Design review: a helical minibinder against the copper chaperone PCu(A)C

The binder covers a mixed patch of the target, where the edges of several strands meet neighbouring loops. The patch offers exposed backbone, greasy methionine side chains, a proline-containing loop, and an arginine and a histidine that can pair with polar or acidic partners. The target is the copper chaperone PCu(A)C from Saccharobesus litoralis, one of a family of bacterial proteins that carry copper. All structures and binding outcomes described here were computed; none was measured in a laboratory.

Target sequence: MKNKETNLKSLFLYPLLKAFGCCLALVSSLAWANLTFENAHVRLLPPNVKNTAAFVSITNTGQEGICLVKAWGDKSQTVEFHDHIMQNDMMKMVHVPRVHIAAGETVTLQSGSLHLMLLNLTEKLKLGDSVTFTLEDDTEKRYTFSATVEKVQSSVSHGHKHHHH

Starting design: EDKLDKFIEEIVDLLKKKGFKESDIQEFIQFFLDNYFKNYSDESFEKFIKFLESKNGKVSKKELKEAFKKYFQ

Predicted structure:
């Protein structure tokens, strides 16, 4: 009497626990993020400059390479990936049609290299404003992040003029 | 800071006076900030401005980028 009820409940509970454990493992796999974004910021420029740049470090935390092919933002008409190349002994800024990020790789979009270009801002940016970006890969998967509008830092500006008096 | 903003405003105004179209001015500003602003000095800026002012009439996009390389490299 006592042993039958206990054994029967244990027998049904054991298969249910195994099924629950499998579901938890699947949920954990689905929760794995493919891209993370760090230090995202937008260059603040005077209002008479209608284009600006954005910078971010992008880490692929997944198991497969990701190739980004499109970008949008909520504060400009167009967002493109741009880079600097040497062509015919002249430095050029060019639209880059794709950005590859290998599994586990971090690609840093920064000044003077690969970056996001915001073309034709649709509103005046202010220091501390948030800009939302959407990136799309070559499988049409989309990734969203926010960047803060920040001042451009100058390393050298004041002392040299005063010393030449 | 305010010095960068004043510098950018002065370049934009000068390039407008030299007859550059808006899209070219925008490209130049980003190109300068990305590649050469770290090498900025008031002397290099003054030489660059004098070069542009010495050009009577229109300055080509190629000439502008060559001048940028010459004075800020």
């Amino acid at each position: 009497m006592k042993n039958k009820e206990t054994n029967l409940k244990s027998l049904f509970l054991y298969p249910l626990l195994k099924a629950f454990g499998c579901c938890l493992a699947l949920v954990s796999s689905l929760a794995w993020a493919n891209l993370t974004f760090e230090n995202a910021h937008v260059r603040l420029l005077p209002p008479n400059v209608k284009n600006t740049a954005a910078f971010v470090s992008i880490t692929n935390t997944g198991q497969e390479g990701i190739c980004l092919v499109k970008a949008w933002g909520d504060k400009s008409q167009t967002v493109e990936f741009h880079d600097h190349i040497m062509q015919n002994d002249m430095m050029k800024m060019v639209h880059v049609p794709r950005v590859h990020i290998a599994a586990g790789e971090t690609v840093t979009l920064q000044s003077g290299s690969l970056h996001l270009m915001l073309l034709n801002l649709t509103e005046k940016l202010k220091l501390g404003d948030s800009v939302t970006f959407t990136l799309e890969d070559d499988t049409e998967k989309r990734y969203t992040f926010s960047a803060t509008v920040e001042k451009v830092q100058s390393s050298v500006s004041h002392g040299h003029k005063h010393h030449h008096h | 800071e305010d010095k960068l903003d004043k510098f950018i405003e002065e370049i934009v105004d000068l390039l407008k006076k030299k007859g550059f179209k808006e899209s070219d001015i925008q490209e130049f500003i980003q190109f300068f900030l990305d590649n050469y602003f770290k090498n900025y000095s008031d002397e290099s800026f003054e030489k660059f401005i004098k070069f542009l002012e010495s050009k009577n009439g229109k300055v080509s996009k190629k000439e502008l980028k060559e001048a940028f390389k010459k004075y800020f490299q």

The starting design was a 73-residue helical protein. In its model, helix 1 laid L4 against the target's V152, D5, I8 and E9 against P46, and V12 against N48. Helix 2 did the most varied work. Q26 and Q30 hydrogen-bonded to the target, I29 and L33 packed on its loops, F31 covered M91, and D34 formed a salt bridge with R43 and a hydrogen bond to H84. Helix 4 added K65 and E66 on M90. Each trial below altered the current lead, meaning the best design up to that point.

Trial 1. The changes were Q26→G + K65→L. Q26, on helix 2, hydrogen-bonded to the target's backbone at N48, K50 and N51 and packed on V49, K50 and N51; K65, on helix 4, lay on M90. Note re Q26→G + K65→L: predicted to leave affinity for the target as is, so the lead stood. G26 kept only slight contact with N51 and M117, while L65 still covered M90. New backbone hydrogen bonds from the binder's E9 and E22 may have offset part of the loss, but the pair cannot be separated.

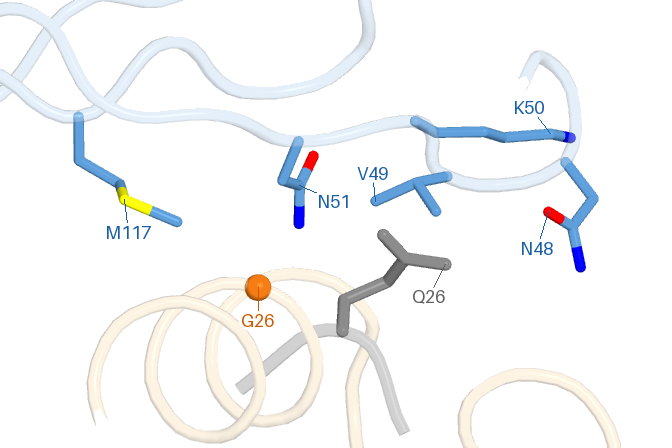
Q26→G, with the old side chain in gray, the new residue in orange and the target's N48, V49, K50, N51 and M117 in blue. The close-ups each come from a single predicted structure, whose polar contacts are dashed; the description keeps to bonds found in a majority of the models.

Trial 2. The change was K3→L, near the start of helix 1, where K3 had no lasting contact with the target. The binder bearing K3→L was predicted to perform like the current lead, which was kept. L3 made no lasting contact either, so swapping charge for grease probably had little to act on there. E66 lost its packing on the target's M90, with no visible cost.

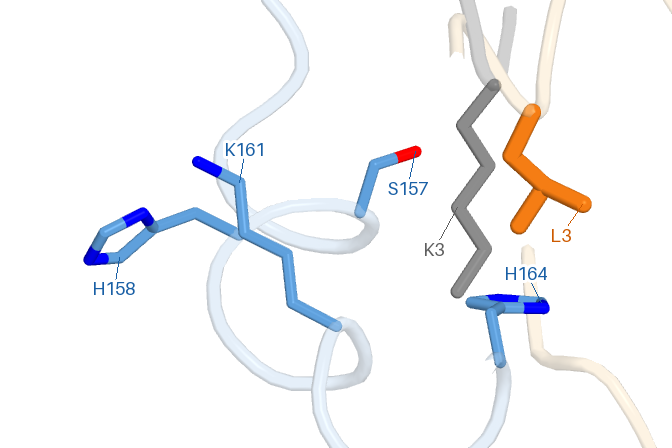
K3→L, drawn with the target's S157, H158, K161 and H164.

Trial 3. The change was E22→Y, on helix 2, where E22 only grazed the target's N48 and K50. By prediction, E22→Y was likely a wash, and the lead did not change. The Y22 side chain gained a hydrogen bond to the backbone of N48, but Q26 lost its packing on V49. The gain and the loss may roughly have cancelled.

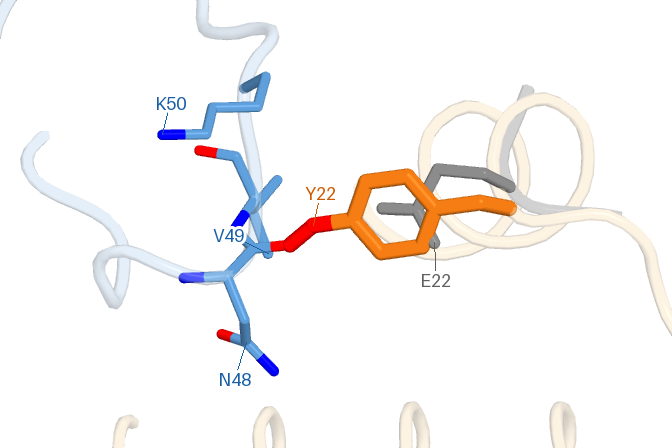
E22→Y, drawn with the target's N48, V49 and K50.

Trial 4. The change was K3→R, which kept the positive charge at a position without lasting target contact. As a variant of the current lead, K3→R was predicted to be an equally effective binder of the target, and the lead stayed in place. R3 found no lasting partner. The backbone of K38 gained a hydrogen bond to the target's S155, but the prediction did not shift. Position 3 probably lies too far out for its side chain to matter much.

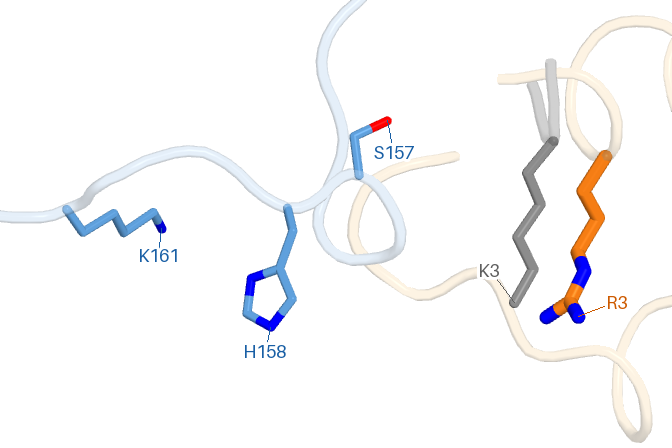
K3→R, drawn with the target's S157, H158 and K161.

Trial 5. The change was K62→S, on helix 4, where K62 made only glancing contact with the target's M90. Note re K62→S: affinity for the target was predicted to stay as it was, and so did the lead. S62 had no lasting contact, while E9 newly packed on N48. The shorter side chain probably gave up little because the lysine had contributed little.

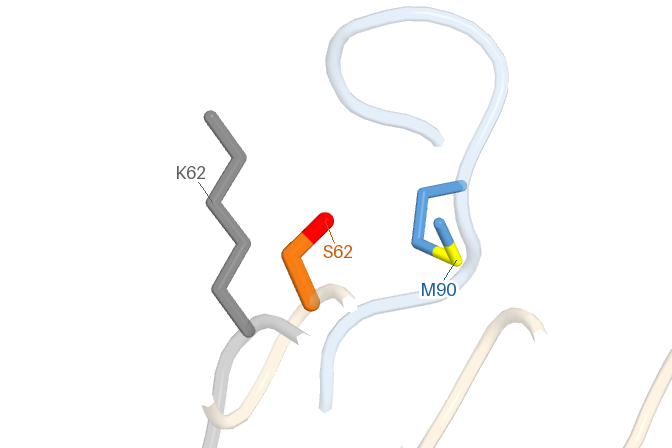
K62→S, drawn with the target's M90.

Trial 6. The change was N35→F, on helix 2, where N35 lightly touched the target's H84 and M91. The binder bearing N35→F was predicted to outperform the current lead by a wide margin, and it became the new lead. F35 packed on H84 and G112, and its neighbour D34 also packed on G112. A large aromatic ring probably suits this spot because it can cover more of the surface than a small polar side chain.

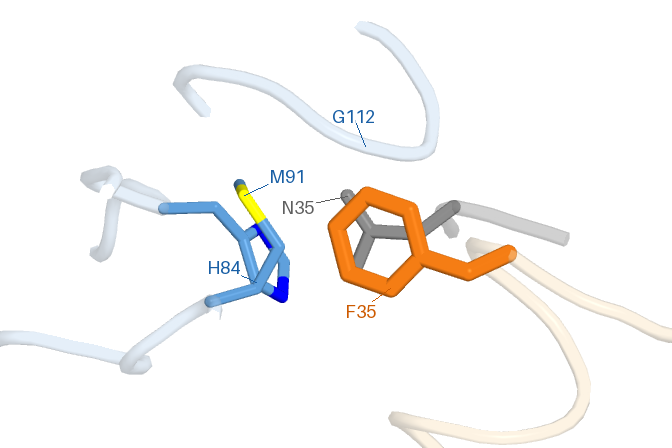
N35→F, drawn with the target's H84, M91 and G112.

Trial 7. With F35 now in the lead, the change was K65→Y, on helix 4, where K65 packed on the target's M90. K65→Y was, by prediction, likely a wash, and the lead was not replaced. Y65 packed on the same methionine. The lysine's long carbon chain may already have covered M90 about as well as the ring did.

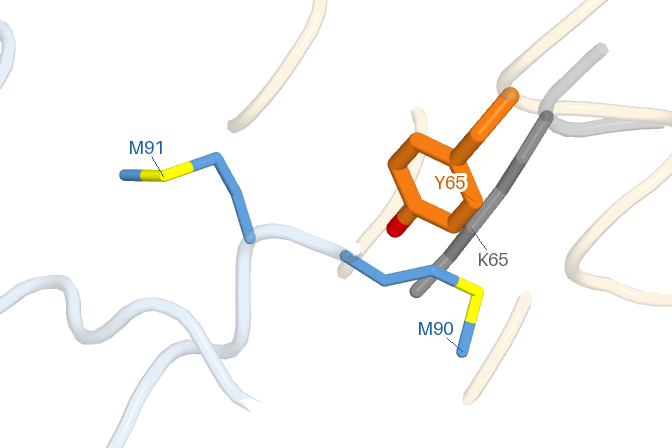
K65→Y, drawn with the target's M90 and M91.

Trial 8. The change was Q30→L, in the middle of helix 2. Q30 hydrogen-bonded to the target's R43 and to the backbone of N51, and packed on M117. As a variant of the current lead, Q30→L was predicted to be a far weaker binder of the target, and it was dropped. L30 packed on N51 and M117 but lost both hydrogen bonds. Leucine's side chain cannot form them, which probably explains the drop.

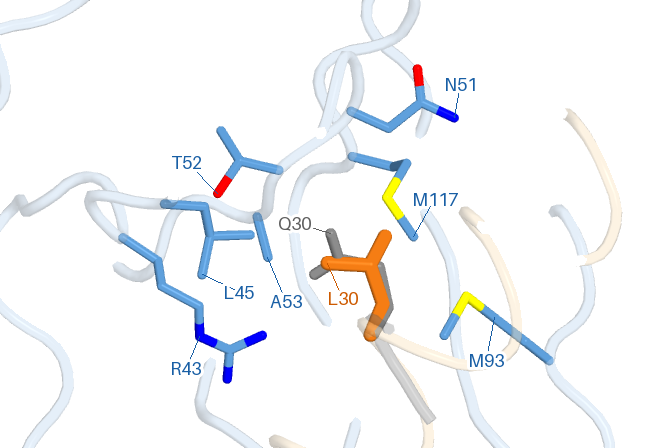
Q30→L, drawn with the target's R43, L45, N51, T52, A53, M93 and M117.

Trial 9. The changes were F31→I + K65→Y. F31, on helix 2, packed on the target's M91, and K65, on helix 4, packed on M90. Note re F31→I + K65→Y: predicted to improve affinity for the target greatly, so both changes joined F35 in the lead. I31 and Y65 kept the same methionine contacts, and the E27 side chain gained a hydrogen bond to the backbone of M93. K65→Y alone had been neutral in trial 7, so the gain probably needed F31→I, either by itself or in combination. The contacts do not show which.

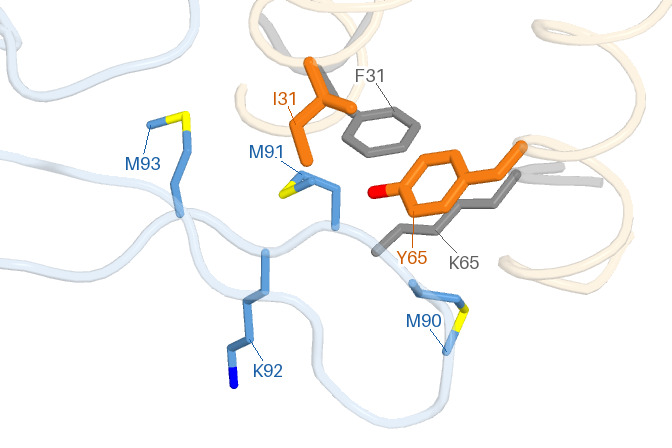
K65→Y and F31→I, drawn with the target's M90, M91, K92 and M93.

Trial 10. The changes were Y36→F + F37→L, at the end of helix 2 and in the loop after it. Y36 had no lasting target contact, while F37 packed on V152 and S154. The binder bearing Y36→F + F37→L was predicted to perform like the current lead, which remained. F36 still had no lasting contact, and L37 kept only S154. L33 also let go of V152, while Y65 picked up M91. A nonpolar side chain may be enough at 37, though the pair was not separated.

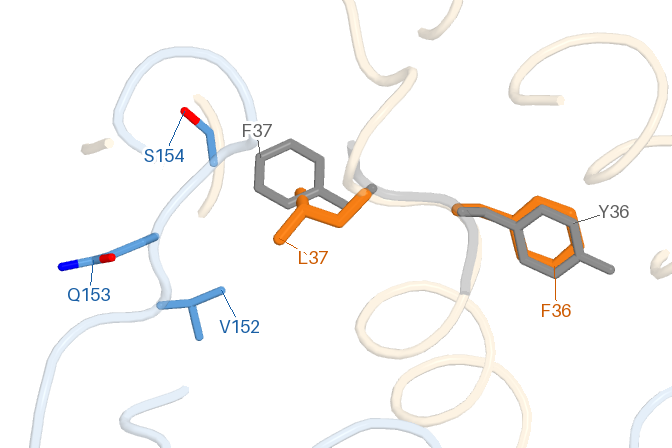
F37→L and Y36→F, drawn with the target's V152, Q153 and S154.

Trial 11. The change was D34→N, on helix 2. D34 formed a salt bridge with the target's R43, hydrogen-bonded to H84 and S111, and packed on S111 and G112. D34→N was, by prediction, likely a setback, and the lead was retained. N34 kept the packing and hydrogen-bonded to R43, H84 and S111, but L33 lost V152. The missing negative charge opposite arginine is the probable reason.

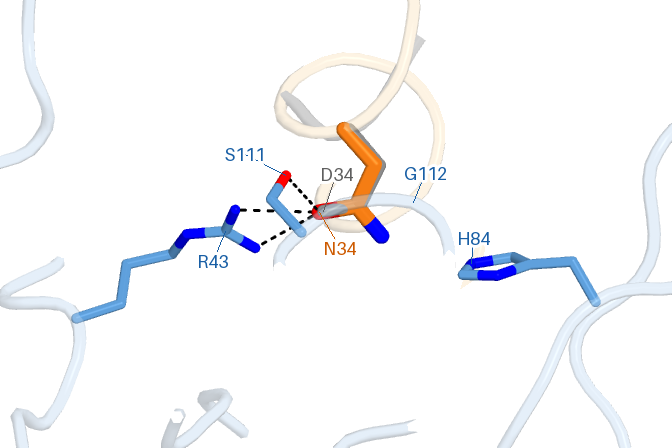
D34→N, drawn with the target's R43, H84, S111 and G112.

Trial 12. The change was E27→K, on helix 2, where the E27 side chain hydrogen-bonded to the backbone of the target's M93 and packed on that residue. As a variant of the current lead, E27→K was predicted to be a weaker binder of the target, and the lead held. K27 only brushed M93 and made no hydrogen bond to it, and L33 lost V152. Reversing the charge probably disfavored the earlier contact.

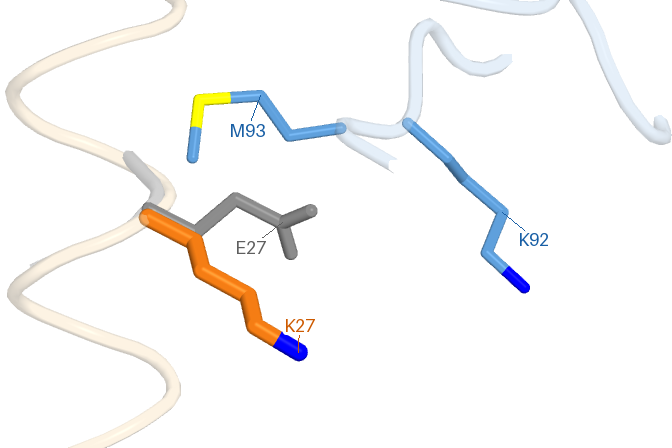
E27→K, drawn with the target's K92 and M93.

Trial 13. The changes were E22→L + E27→K. E22 packed on the target's K50, and E27 made the M93 contacts described in trial 12. Note re E22→L + E27→K: predicted to leave affinity for the target as is, with no change of lead. L22 had no lasting contact, and K27 packed on M93 without the hydrogen bond. V12, Q26 and L33 each lost a contact as well. E22→L seems to have offset the cost of E27→K, but the contacts do not explain how.

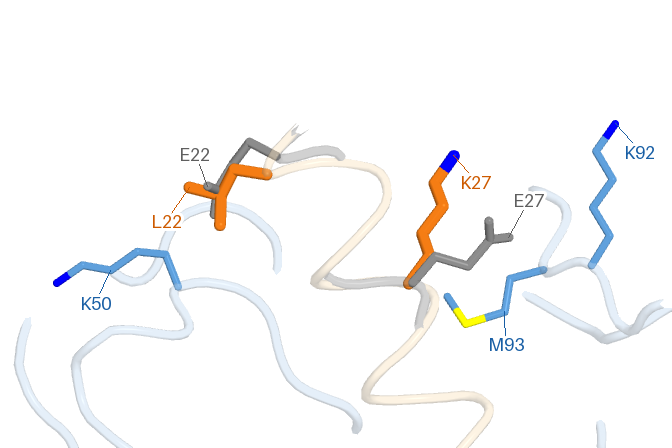
E27→K and E22→L, drawn with the target's K50, K92 and M93.

Trial 14. The change was N39→T, in the loop after helix 2, where N39 had no lasting target contact. The binder bearing N39→T was predicted to perform like the current lead, which was left alone. T39 had no lasting contact either. One small polar residue replaced another away from the main contacts, which probably accounts for the result.

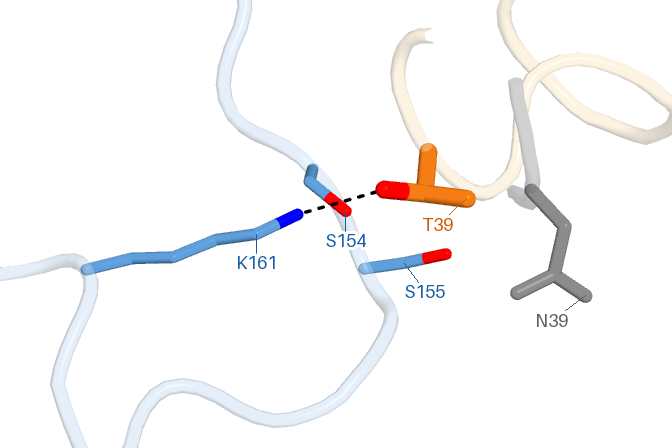
N39→T, drawn with the target's S154, S155 and K161.

Trial 15. The change was F35→N, which put the original residue back at this helix 2 position. F35 packed on the target's H84, M91 and G112. F35→N was, by prediction, likely a setback, and F35 stayed in the lead. N35 kept only M91, and L33 lost V152, although D34 packed on H84 and Y65 reached M91. The smaller, polar side chain probably covered too little surface, consistent with trial 6.

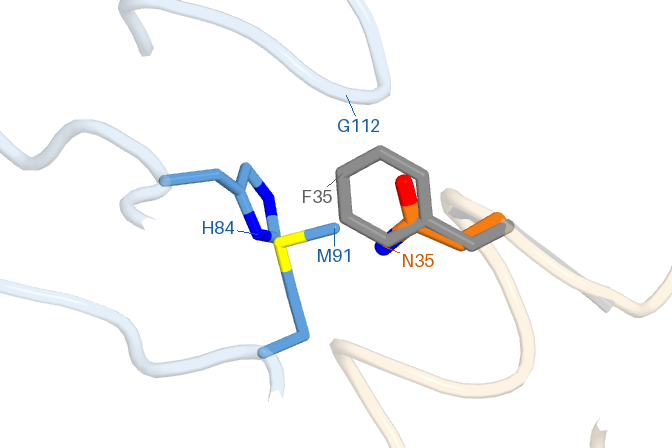
F35→N, drawn with the target's H84, M91 and G112.

Trial 16. The changes were D34→F + Y65→Q. D34 made the salt bridge to R43 and the hydrogen bonds to H84 and S111; Y65 packed on M90. As a variant of the current lead, D34→F + Y65→Q was predicted to be a far weaker binder of the target, and it was set aside. F34 packed on H84, M91 and G112 but had no polar link to R43. Q65 kept M90 and gained a hydrogen bond to the backbone of M91, while D2 and D5 formed salt bridges with K151. Losing the acid at 34 probably contributed, though its share cannot be isolated.

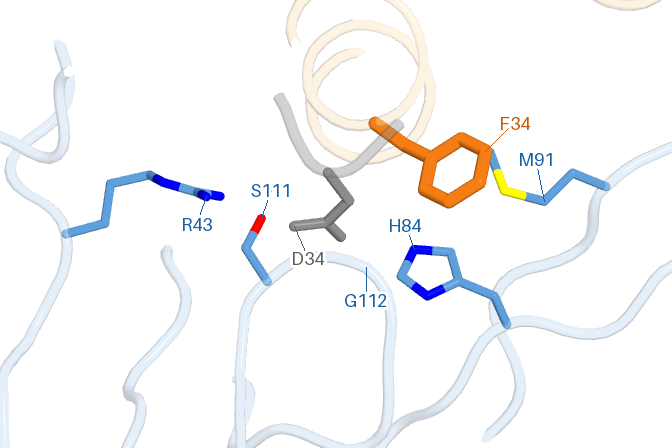
D34→F, drawn with the target's R43, H84, M91, S111 and G112.

Trial 17. The changes were L33→K + F35→S, both on helix 2. L33 packed on the target's R43, L45 and V152, and F35 on H84, M91 and G112. Note re L33→K + F35→S: predicted to weaken affinity for the target severely, so the lead was unchanged. K33 held R43 and L45 but lost V152, and S35 made only slight contact with M91 and S155. Less nonpolar cover probably hurt, but the two changes were not tested apart.

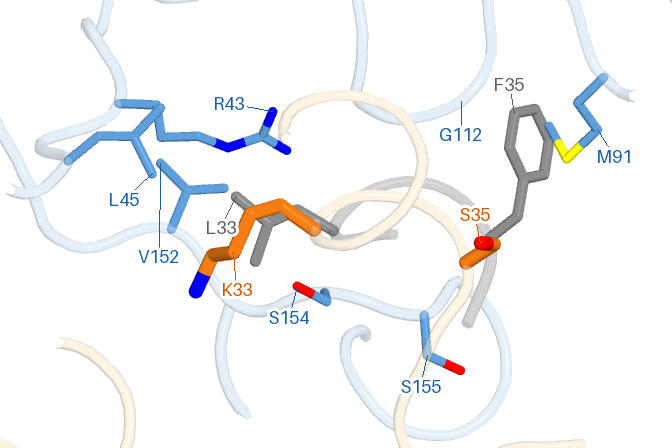
L33→K and F35→S, drawn with the target's R43, L45, M91, G112, V152, S154 and S155.

The best design overall was therefore the lead from trial 9, which carried N35→F, F31→I and K65→Y. It was predicted to bind far better than the starting design, and its modelled interface was confident.

Final design: EDKLDKFIEEIVDLLKKKGFKESDIQEFIQIFLDFYFKNYSDESFEKFIKFLESKNGKVSKKELYEAFKKYFQ

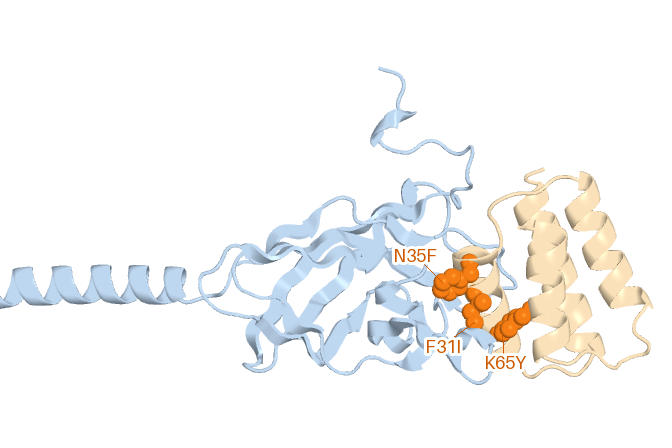
The whole final complex, with the target in pale blue, the binder in pale orange and the side chains that differ from the start as orange spheres.

What this target wants, as far as the predictions go, is a second helix that mixes greasy and polar contacts. Position 35 favored a large aromatic against the target's H84, M91 and G112; asparagine did worse there. Position 34 favored an acid facing R43, since even the closely matched asparagine was predicted to be weaker. Position 30 favored a side chain able to hydrogen-bond with R43 and the backbone of N51, and leucine was a poor substitute.

Other lessons are less certain. Isoleucine at 31 with tyrosine at 65 suited the methionines M91 and M90, though tyrosine alone added nothing clear. Glutamate at 27 looked useful beside M93, yet lysine was tolerated when E22 also became leucine. Leucine at 33 appears worth keeping for its contacts with R43, L45 and V152, but its replacement was tried only alongside the loss of F35. Q26 made many contacts, yet glycine there, paired with K65→L, cost nothing visible.

Positions 3, 39 and 62 tolerated the changes tried and offered little leverage. The helix 1 contacts from L4, D5, I8, E9 and V12 were never varied, so their importance remains open. Above all, the predictions favor avoiding two things: removing the acid opposite R43, and giving up the aromatic cover over H84 and G112.